# Shaping a nanobody against a DUF5615 protein

The nanobody in this design run covers a largely hydrophobic patch of helices and loops, edged with polar side chains, on a DUF5615 domain-containing protein from Cyanophyceae. All structures and binding effects here are computed, and none has been tested experimentally.

Target sequence: MTDEISVRLRDARPDDKIHLLLWDLPDETEILRIVHYNNAHHVNYRKNLLQRIHPGKSFLTLHHNLDTELNAIKSMCCGVDKQIILLEGFDCLITYLQVTPGSRITLFWKQLEETRKLEKLLWILLPQQLEPKNWPAERIKRIPSG

Starting nanobody: QLQLQESGPGLVKPSETLSLTCTVSGGSIENTLYIWGWIRQPPGKGLEWIGHILAFLGAHYNPSLENRVTISVDTSKNQFSLKLSSVTAADTAVYYCARANVRTSRGGTFPPDYRGQGTLVTVSS

Computed backbone of the complex, before any changes:
Amino acid sequence: MTDEISVRLRDARPDDKIHLLLWDLPDETEILRIVHYNNAHHVNYRKNLLQRIHPGKSFLTLHHNLDTELNAIKSMCCGVDKQIILLEGFDCLITYLQVTPGSRITLFWKQLEETRKLEKLLWILLPQQLEPKNWPAERIKRIPSG
Amino acid sequence: QLQLQESGPGLVKPSETLSLTCTVSGGSIENTLYIWGWIRQPPGKGLEWIGHILAFLGAHYNPSLENRVTISVDTSKNQFSLKLSSVTAADTAVYYCARANVRTSRGGTFPPDYRGQGTLVTVSS
């Protein structure tokens, strides 16, 4: 008998809203297996952010420009030929907002939850400890840690 | 498993810059679930938070020190550093590098879950 960690992402509804995949510390091989199993387009939020940050600047006022980050996420859903998007590396924004004085992290979570009319089924990968308090349970899947 | 080790000169002359490095083993300073920071304990006094950093995403400093302190990261060596400029005798203390979980660090607080053994830095002529 074989135990297999397989998560079906394609059946998620509503398919025009953001879904969360809660998964602690997956390695690259584990992520790529889920991507392959679901025929997903794999994107990395951290890499996207780093391409928009210039070296040598004292930097981060991301909490003052959260609409820019929401638009970046929406843009990652555009122009792709696959129907499912798995977004990793988003934890870097959430932890930044959590530890930054004056950030509006609760409002940002609400804006994400209320996002609609995405052209693709978007799954955001997060460690379980970063789960937002009020996210609808029907838009969460959890992968157990070992 | 996780170990934090402070290194740097134990004696610094007044008006010069105190410079310390923390080497992290058994974990990655790029893990954004954690923040990495410096605290100190002057002789006969309590612990004082100096500042902390979340990888490439930025640092927060104690307002009483912020014009003299810089915390930086060297990811290739899995190290983070402290520079404190223009030191005086009041900066004599045991300096600790430390880690805190972002879940417990809301709004810029720094409650460590691990810290190093500490290194005494004396500011003296």
């Amino acid at each position: 008998m074989t135990d297999e960690i397989s998560v079906r992402l394609r059946d998620a509804r509503p398919d025009d809203k953001i879904h969360l995949l809660l998964w602690d510390l997956p390695d690259e091989t584990e992520i790529l297996r889920i991507v392959h199993y679901n025929n997903a387009h794999h994107v990395n939020y951290r890499k996207n952010l780093l391409q928009r940050i210039h070296p040598g600047k004292s930097f981060l006022t991301l909490h003052h420009n959260l609409d820019t980050e929401l638009n970046a996420i929406k843009s990652m859903c555009c122009g792709v030929d696959k129907q499912i998007i798995l977004l990793e590396g988003f934890d870097c924004l959430i932890t930044y907002l959590q530890v930054t004085p004056g950030s509006r992290i609760t409002l940002f979570w609400k804006q994400l939850e209320e996002t609609r009319k995405l052209e693709k089924l978007l799954w955001i990968l997060l460690p379980q400890q970063l789960e937002p308090k009020n996210w609808p349970a029907e838009r969460i899947k959890r992968i157990p840690s070992g | 498993q996780l170990q934090l080790q402070e290194s740097g000169p134990g004696l610094v002359k007044p008006s010069e810059t105190l410079s310390l490095t923390c080497t992290v083993s058994g974990g990655s300073i790029e893990n954004t679930l954690y923040i990495w920071g410096w605290i100190r304990q002057p002789p006969g006094k309590g612990l004082e938070w100096i500042g902390h950093i979340l990888a490439f995403l930025g640092a927060h400093y104690n307002p009483s020190l912020e014009n003299r302190v810089t915390i930086s990261v060297d990811t290739s060596k899995n190290q983070f550093s402290l520079k404190l400029s223009s030191v005086t005798a009041a900066d004599t203390a045991v300096y600790y590098c430390a880690r805190a979980n972002v879940r417990t660090s809301r709004g810029g607080t720094f409650p460590p879950d691990y810290r190093g053994q500490g290194t005494l830095v004396t500011v003296s002529s």

Numbering runs sequentially along each chain, without an antibody scheme. Substituted residues belong to the nanobody, and the partners they touch belong to the target. Each variant is built on and compared with the reference, the best design so far.

1. Nanobody Leu33 rests on target Pro127, Gln129 and Leu130, Phe56 meets Arg46, Leu50 and Cys92, and Arg106 grazes Gln98 and Ile105. Would Leu33→Asn, Phe56→Gln and Arg106→Lys hurt the nanobody's grip? Result: Yes, predicted binding is far weaker. No reliable pose emerges, plausibly because two hydrophobic contact residues turn polar at once.

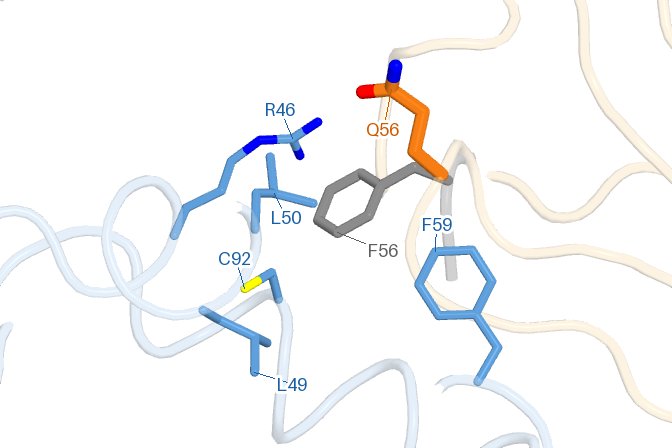
Phe56→Gln, with the old side chain gray, the new one orange, and target residues including Arg46, Leu50 and Cys92 blue. Dashes in these pictures mark polar contacts in a single prediction; some don't hold up in repeat predictions, and the text doesn't count them.

2. Nanobody Leu57, in CDR2, lies against target Leu60, Cys92 and Tyr96. Is Leu57→Ile predicted to improve on the reference? Result: No, it is a step backward. Isoleucine keeps Cys92 and Tyr96 but trades Leu60 for Phe59. It is similarly hydrophobic, so its branching near the backbone may be the drawback.

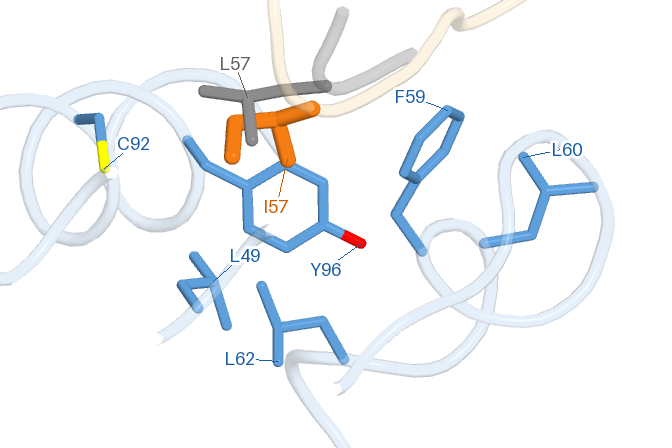
Leu57→Ile among target Phe59, Leu60, Cys92 and Tyr96.

3. Nanobody Leu33 and Arg103 both lean on target Gln129, while Ile35 brushes Val99. Would Leu33→Ser, Ile35→Met and Arg103→His be worth keeping? Result: No, modeled binding declines sharply. The complex cannot be placed with confidence. Serine may be too small and polar to replace leucine, though its effect is not isolated.

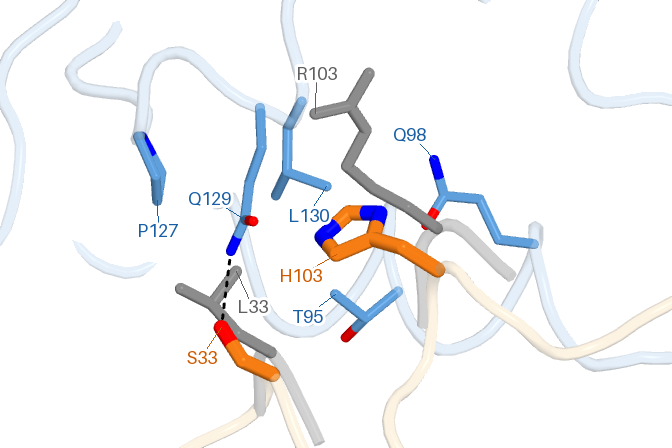
Arg103→His and Leu33→Ser near target Pro127, Gln129 and Leu130.

4. Nanobody Thr32 hydrogen-bonds to target Asp91 and Thr95, Leu33 covers the Pro127 loop, and Gly108 shares a backbone hydrogen bond with Val99. Does a variant with Thr32→His, Leu33→Gln and Gly108→Met bind more tightly? Result: No, far less tightly by prediction. Its pose is unresolved, and either added bulk or lost leucine packing could be responsible.

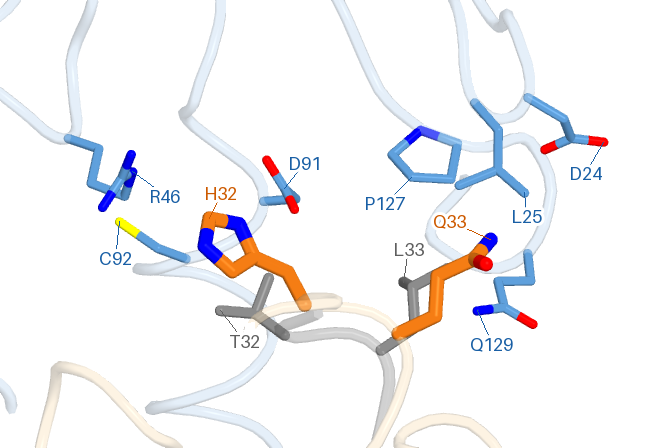
Thr32→His and Leu33→Gln near target Asp91, Cys92, Pro127 and Gln129.

5. Nanobody Asn101, in CDR3, hydrogen-bonds to target Gln129. Is it true that Asn101→Asp would impair recognition? Result: Not true; predicted recognition stays about level, and the reference stands. Aspartate finds no steady partner, and the nanobody also loses Leu33's contact with Gln129 and Val102's backbone bond to Gln98. These interactions seem to contribute little overall.

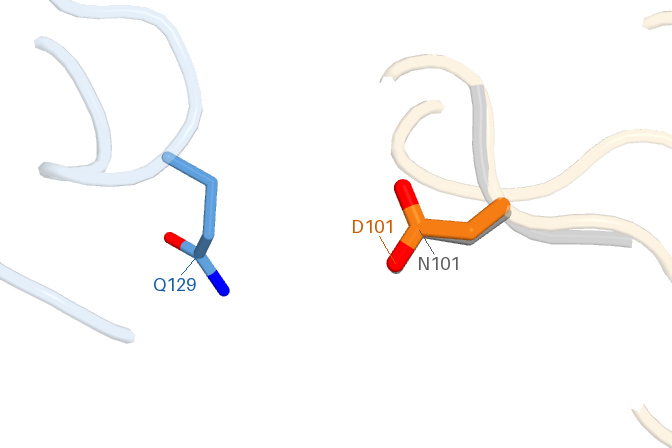
Asn101→Asp beside target Gln129.

6. Nanobody Thr32 bonds to target Asp91, Leu54 sits on Thr95 and Tyr96, and Phe56 touches Arg46, Leu50 and Cys92. Do Thr32→Asn, Leu54→Tyr and Phe56→Tyr affect binding? Result: They seem to, as computed binding weakens greatly. No convincing arrangement appears, perhaps because the larger tyrosines crowd the helices.

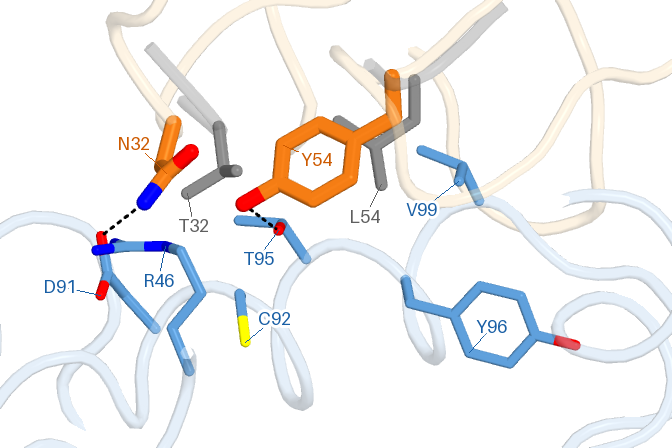
Thr32→Asn and Leu54→Tyr near target Asp91, Thr95 and Tyr96.

7. Nanobody Val102 contacts target Thr95, Gln98 and Val99, Phe56 lies against Leu50 and its neighbors, and Arg106 skims Gln98. Would Phe56→Tyr, Val102→Gln and Arg106→Asn loosen the grip? Result: Yes, the predicted loss is large. Without a dependable pose the cause is unclear, although tyrosine at 56 recurs here and its hydroxyl may suit the patch poorly.

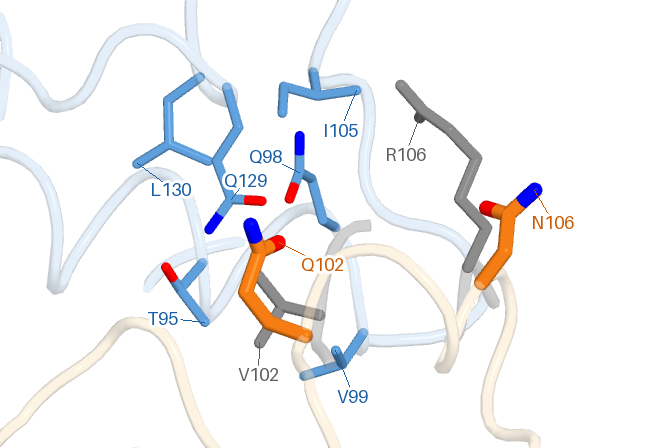
Val102→Gln and Arg106→Asn near target Thr95, Gln98, Val99 and Ile105.

8. Nanobody Thr32 engages target Asp91, Cys92 and Thr95, whereas Ser105 and Arg106 only brush the area around Gln98. Are Thr32→Ser, Ser105→Asn and Arg106→Thr an expected improvement? Result: No, they are a setback. The pose is uncertain, so contacts cannot explain why.

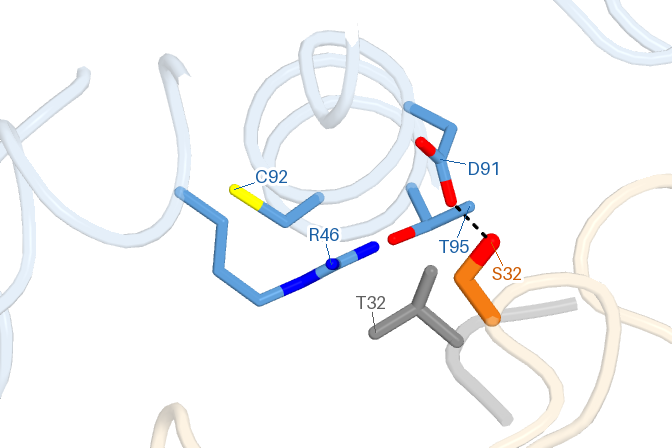
Thr32→Ser beside target Asp91, Cys92 and Thr95.

9. Nanobody Glu30 has no steady partner, Thr32 bonds to target Asp91 and Thr95, and Leu54 covers Thr95 and Tyr96. Would Glu30→Asp, Thr32→Ser and Leu54→Val be worth adopting? Result: Yes, predicted binding improves, and this becomes the reference. Asp30 forms a salt bridge with target Arg46, Ser32 preserves both hydrogen bonds, and Val54 adds Val99 to its partners. The charge pair and the new packing are both plausible contributors.

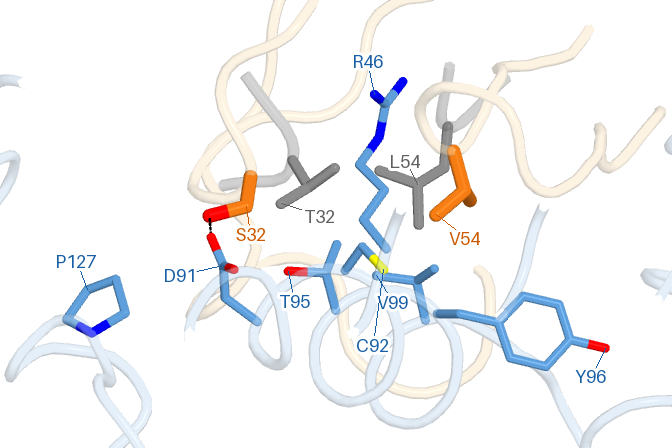
Thr32→Ser and Leu54→Val near target Asp91, Thr95, Tyr96 and Val99.

10. Nanobody Val102 now rests on target Thr95 and Gln98. Does the Val102→Gln variant bind more tightly than the reference? Result: Yes, more tightly in the model, so it carries forward. Glutamine keeps Thr95, reaches Leu130 and hydrogen-bonds to Gln129. That longer polar reach probably helps, even as nanobody Phe56 loses touch with Leu50 and Cys92.

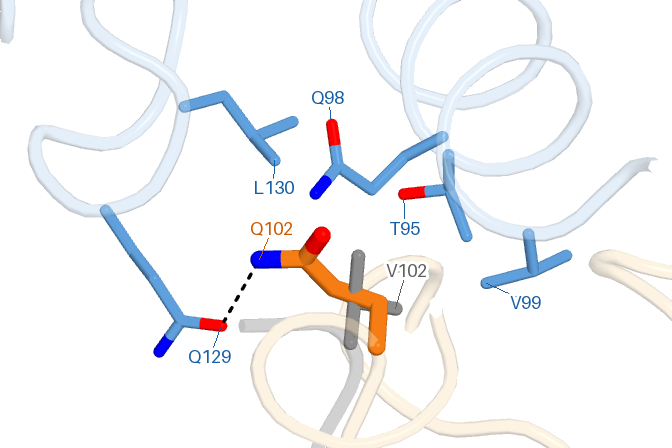
Val102→Gln among target Thr95, Gln98, Gln129 and Leu130.

11. Nanobody Leu57 touches target Leu49, Phe59, Cys92 and Tyr96, His60 hydrogen-bonds to Thr100, and Arg103 leans on Gln129. Is it true that Leu57→Met, His60→Asn and Arg103→Lys would impair recognition? Result: Not true; predicted recognition improves, and all three join the reference. Met57 exchanges Phe59 for Leu93, Asn60 holds Thr100 while adding Pro101, and Lys103 stays on Gln129. Flexible methionine may fit the hydrophobic patch better, but its share of the gain is unknown.

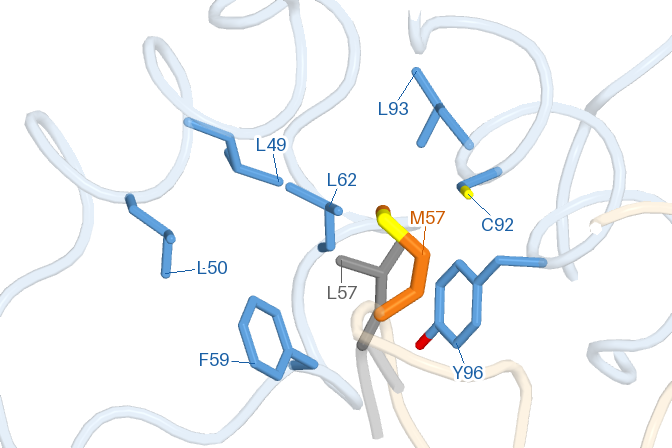
Leu57→Met among target Leu49, Cys92, Leu93 and Tyr96.

12. Nanobody Ile35 sits against target Val99, Val54 against Thr95 and Tyr96, and Asn60 against Thr100 and Pro101. Do Ile35→Val, Val54→Lys and Asn60→Thr change binding? Result: Apparently so, with a steep predicted decline. No trustworthy pose is found. Burying lysine's charge against the helix is one likely cost.

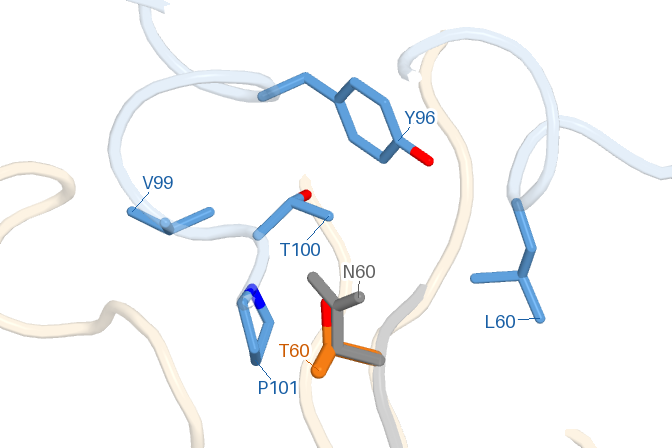
Asn60→Thr near target Thr100 and Pro101, with the variant laid onto the reference pose.

13. Nanobody Ser32 bonds to target Asp91 and Thr95, Lys103 touches Gln129, and Gly107 pairs backbones with Gln98. Would Ser32→Thr, Lys103→Leu and Gly107→Leu hurt the grip? Result: Yes, it is expected to weaken severely. The bound geometry is unclear. Earlier references accommodate threonine at 32, which casts some suspicion on the leucines.

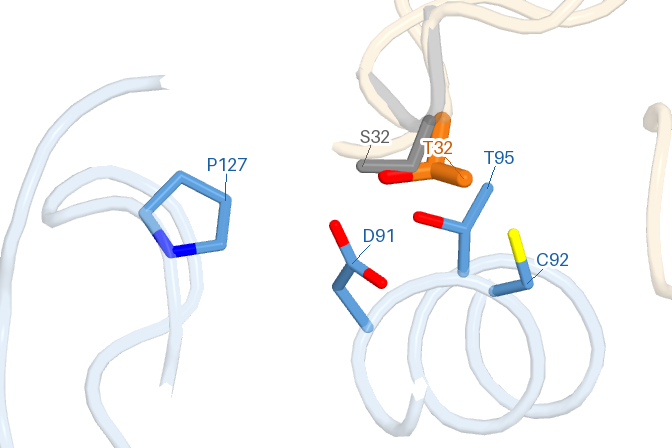
Ser32→Thr near target Asp91, Cys92 and Thr95, with the variant overlaid on the reference pose.

14. Nanobody His52 and Gly108 both hydrogen-bond to the backbone of target Val99, and Gln102 bonds to Gln129. Are His52→Tyr, Gln102→Asn and Gly108→Ile predicted to improve matters? Result: No, they are a long step backward. The model settles on no clear pose, possibly because two larger residues crowd Val99.

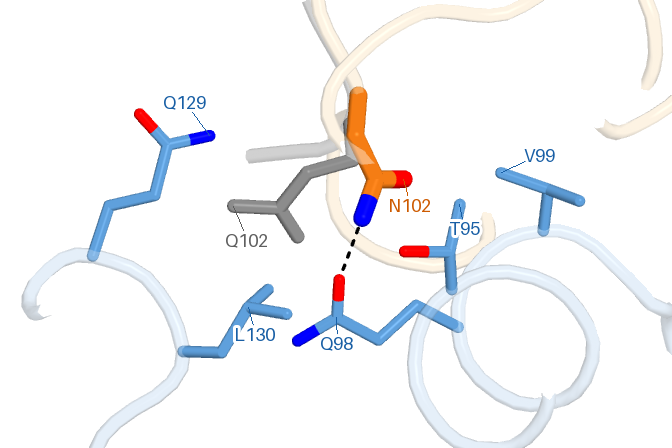
Gln102→Asn near target Thr95, Gln129 and Leu130.

15. Nanobody Ala55 grazes target Cys92, Gln102 contacts Thr95, Gln129 and Leu130, and Gly107 bonds to the Gln98 backbone. Would Ala55→Val, Gln102→Val and Gly107→Lys be worth keeping? Result: Yes, computed binding improves, making this the reference. Val102 returns to Thr95 and Gln98, while Val55 only skims Cys92 and Lys107 only skims Gln98. The hydrogen bonds from nanobody positions 102, 106, 107 and 108 disappear, so the contacts do not explain the gain.

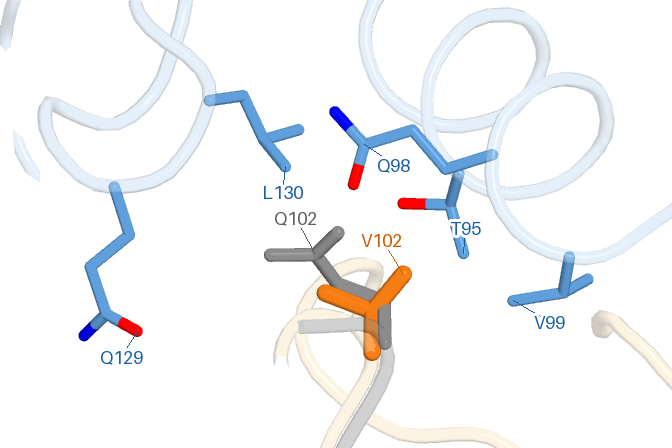
Gln102→Val among target Thr95, Gln98, Gln129 and Leu130.

16. Nanobody Ile35, in CDR1, presses on target Val99. Does the Ile35→Thr variant bind more tightly? Result: No, it is predicted to bind far less tightly. Threonine makes no lasting target contact. As the only substitution, it suggests that a smaller, more polar residue cannot supply the packing needed here.

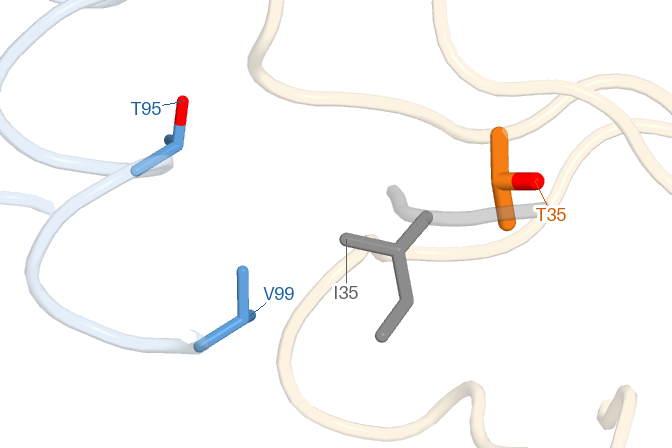
Ile35→Thr near target Thr95 and Val99.

17. Nanobody Val54 meets target Thr95 and Tyr96, Phe56 nestles among Arg46, Leu50, Phe59 and Cys92, and Lys103 touches Gln129. Is it true that Val54→Asn, Phe56→Met and Lys103→Arg would impair recognition? Result: True, modeled recognition suffers badly. No firm pose emerges. Since arginine occupies 103 in earlier references, disrupted CDR2 packing is the likelier cause.

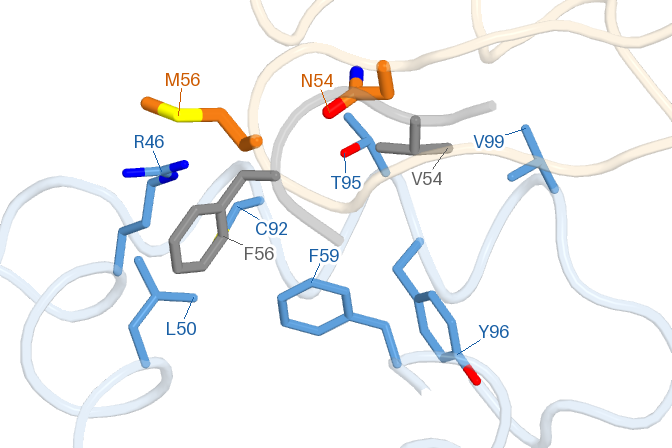
Phe56→Met and Val54→Asn near target Arg46, Leu50, Thr95 and Tyr96.

The best design overall is variant 15, which builds on variants 9, 10 and 11. It carries Glu30→Asp, Thr32→Ser, Leu54→Val, Ala55→Val, Leu57→Met, His60→Asn, Arg103→Lys and Gly107→Lys, with position 102 back at valine. Its interface is modeled with confidence, and its predicted binding is far better than the starting nanobody's.

Final nanobody: QLQLQESGPGLVKPSETLSLTCTVSGGSIDNSLYIWGWIRQPPGKGLEWIGHIVVFMGANYNPSLENRVTISVDTSKNQFSLKLSSVTAADTAVYYCARANVKTSRKGTFPPDYRGQGTLVTVSS

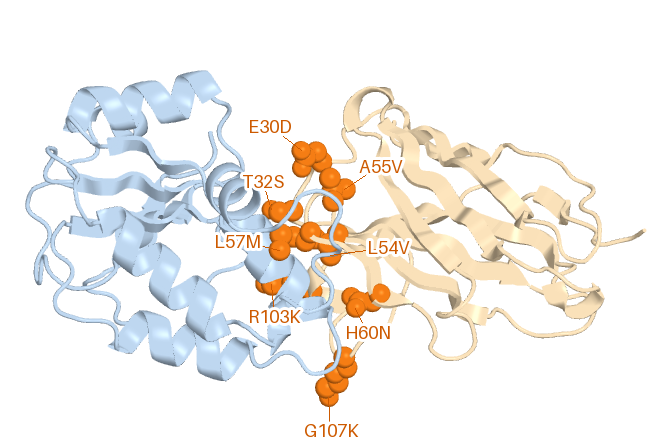
The final complex, with the target pale blue, the nanobody pale orange, and side chains that differ from the start as orange spheres.

Against this target, the predictions favor a hydrophobic center. Nanobody Ile35, Val54, Phe56 and Met57 cover the helical face from target Cys92 to Val99, along with nearby Leu49 and Leu50, while nanobody Leu33 covers the Pro127 loop. Single substitutions give the clearest evidence: isoleucine does far better than threonine at 35, and leucine does better than isoleucine at 57.

Around that center, the favored designs use short polar side chains, pairing nanobody Asp30 with target Arg46, Ser32 with Asp91, and Asn60 with Thr100. Nanobody position 102 takes valine or glutamine depending on the other substitutions, and 103 places lysine or arginine against target Gln129.

More tentatively, because these changes come only in groups, the predictions argue against polar residues at nanobody positions 33 and 54, any of the tested replacements for Phe56, and bulky side chains in place of Gly108.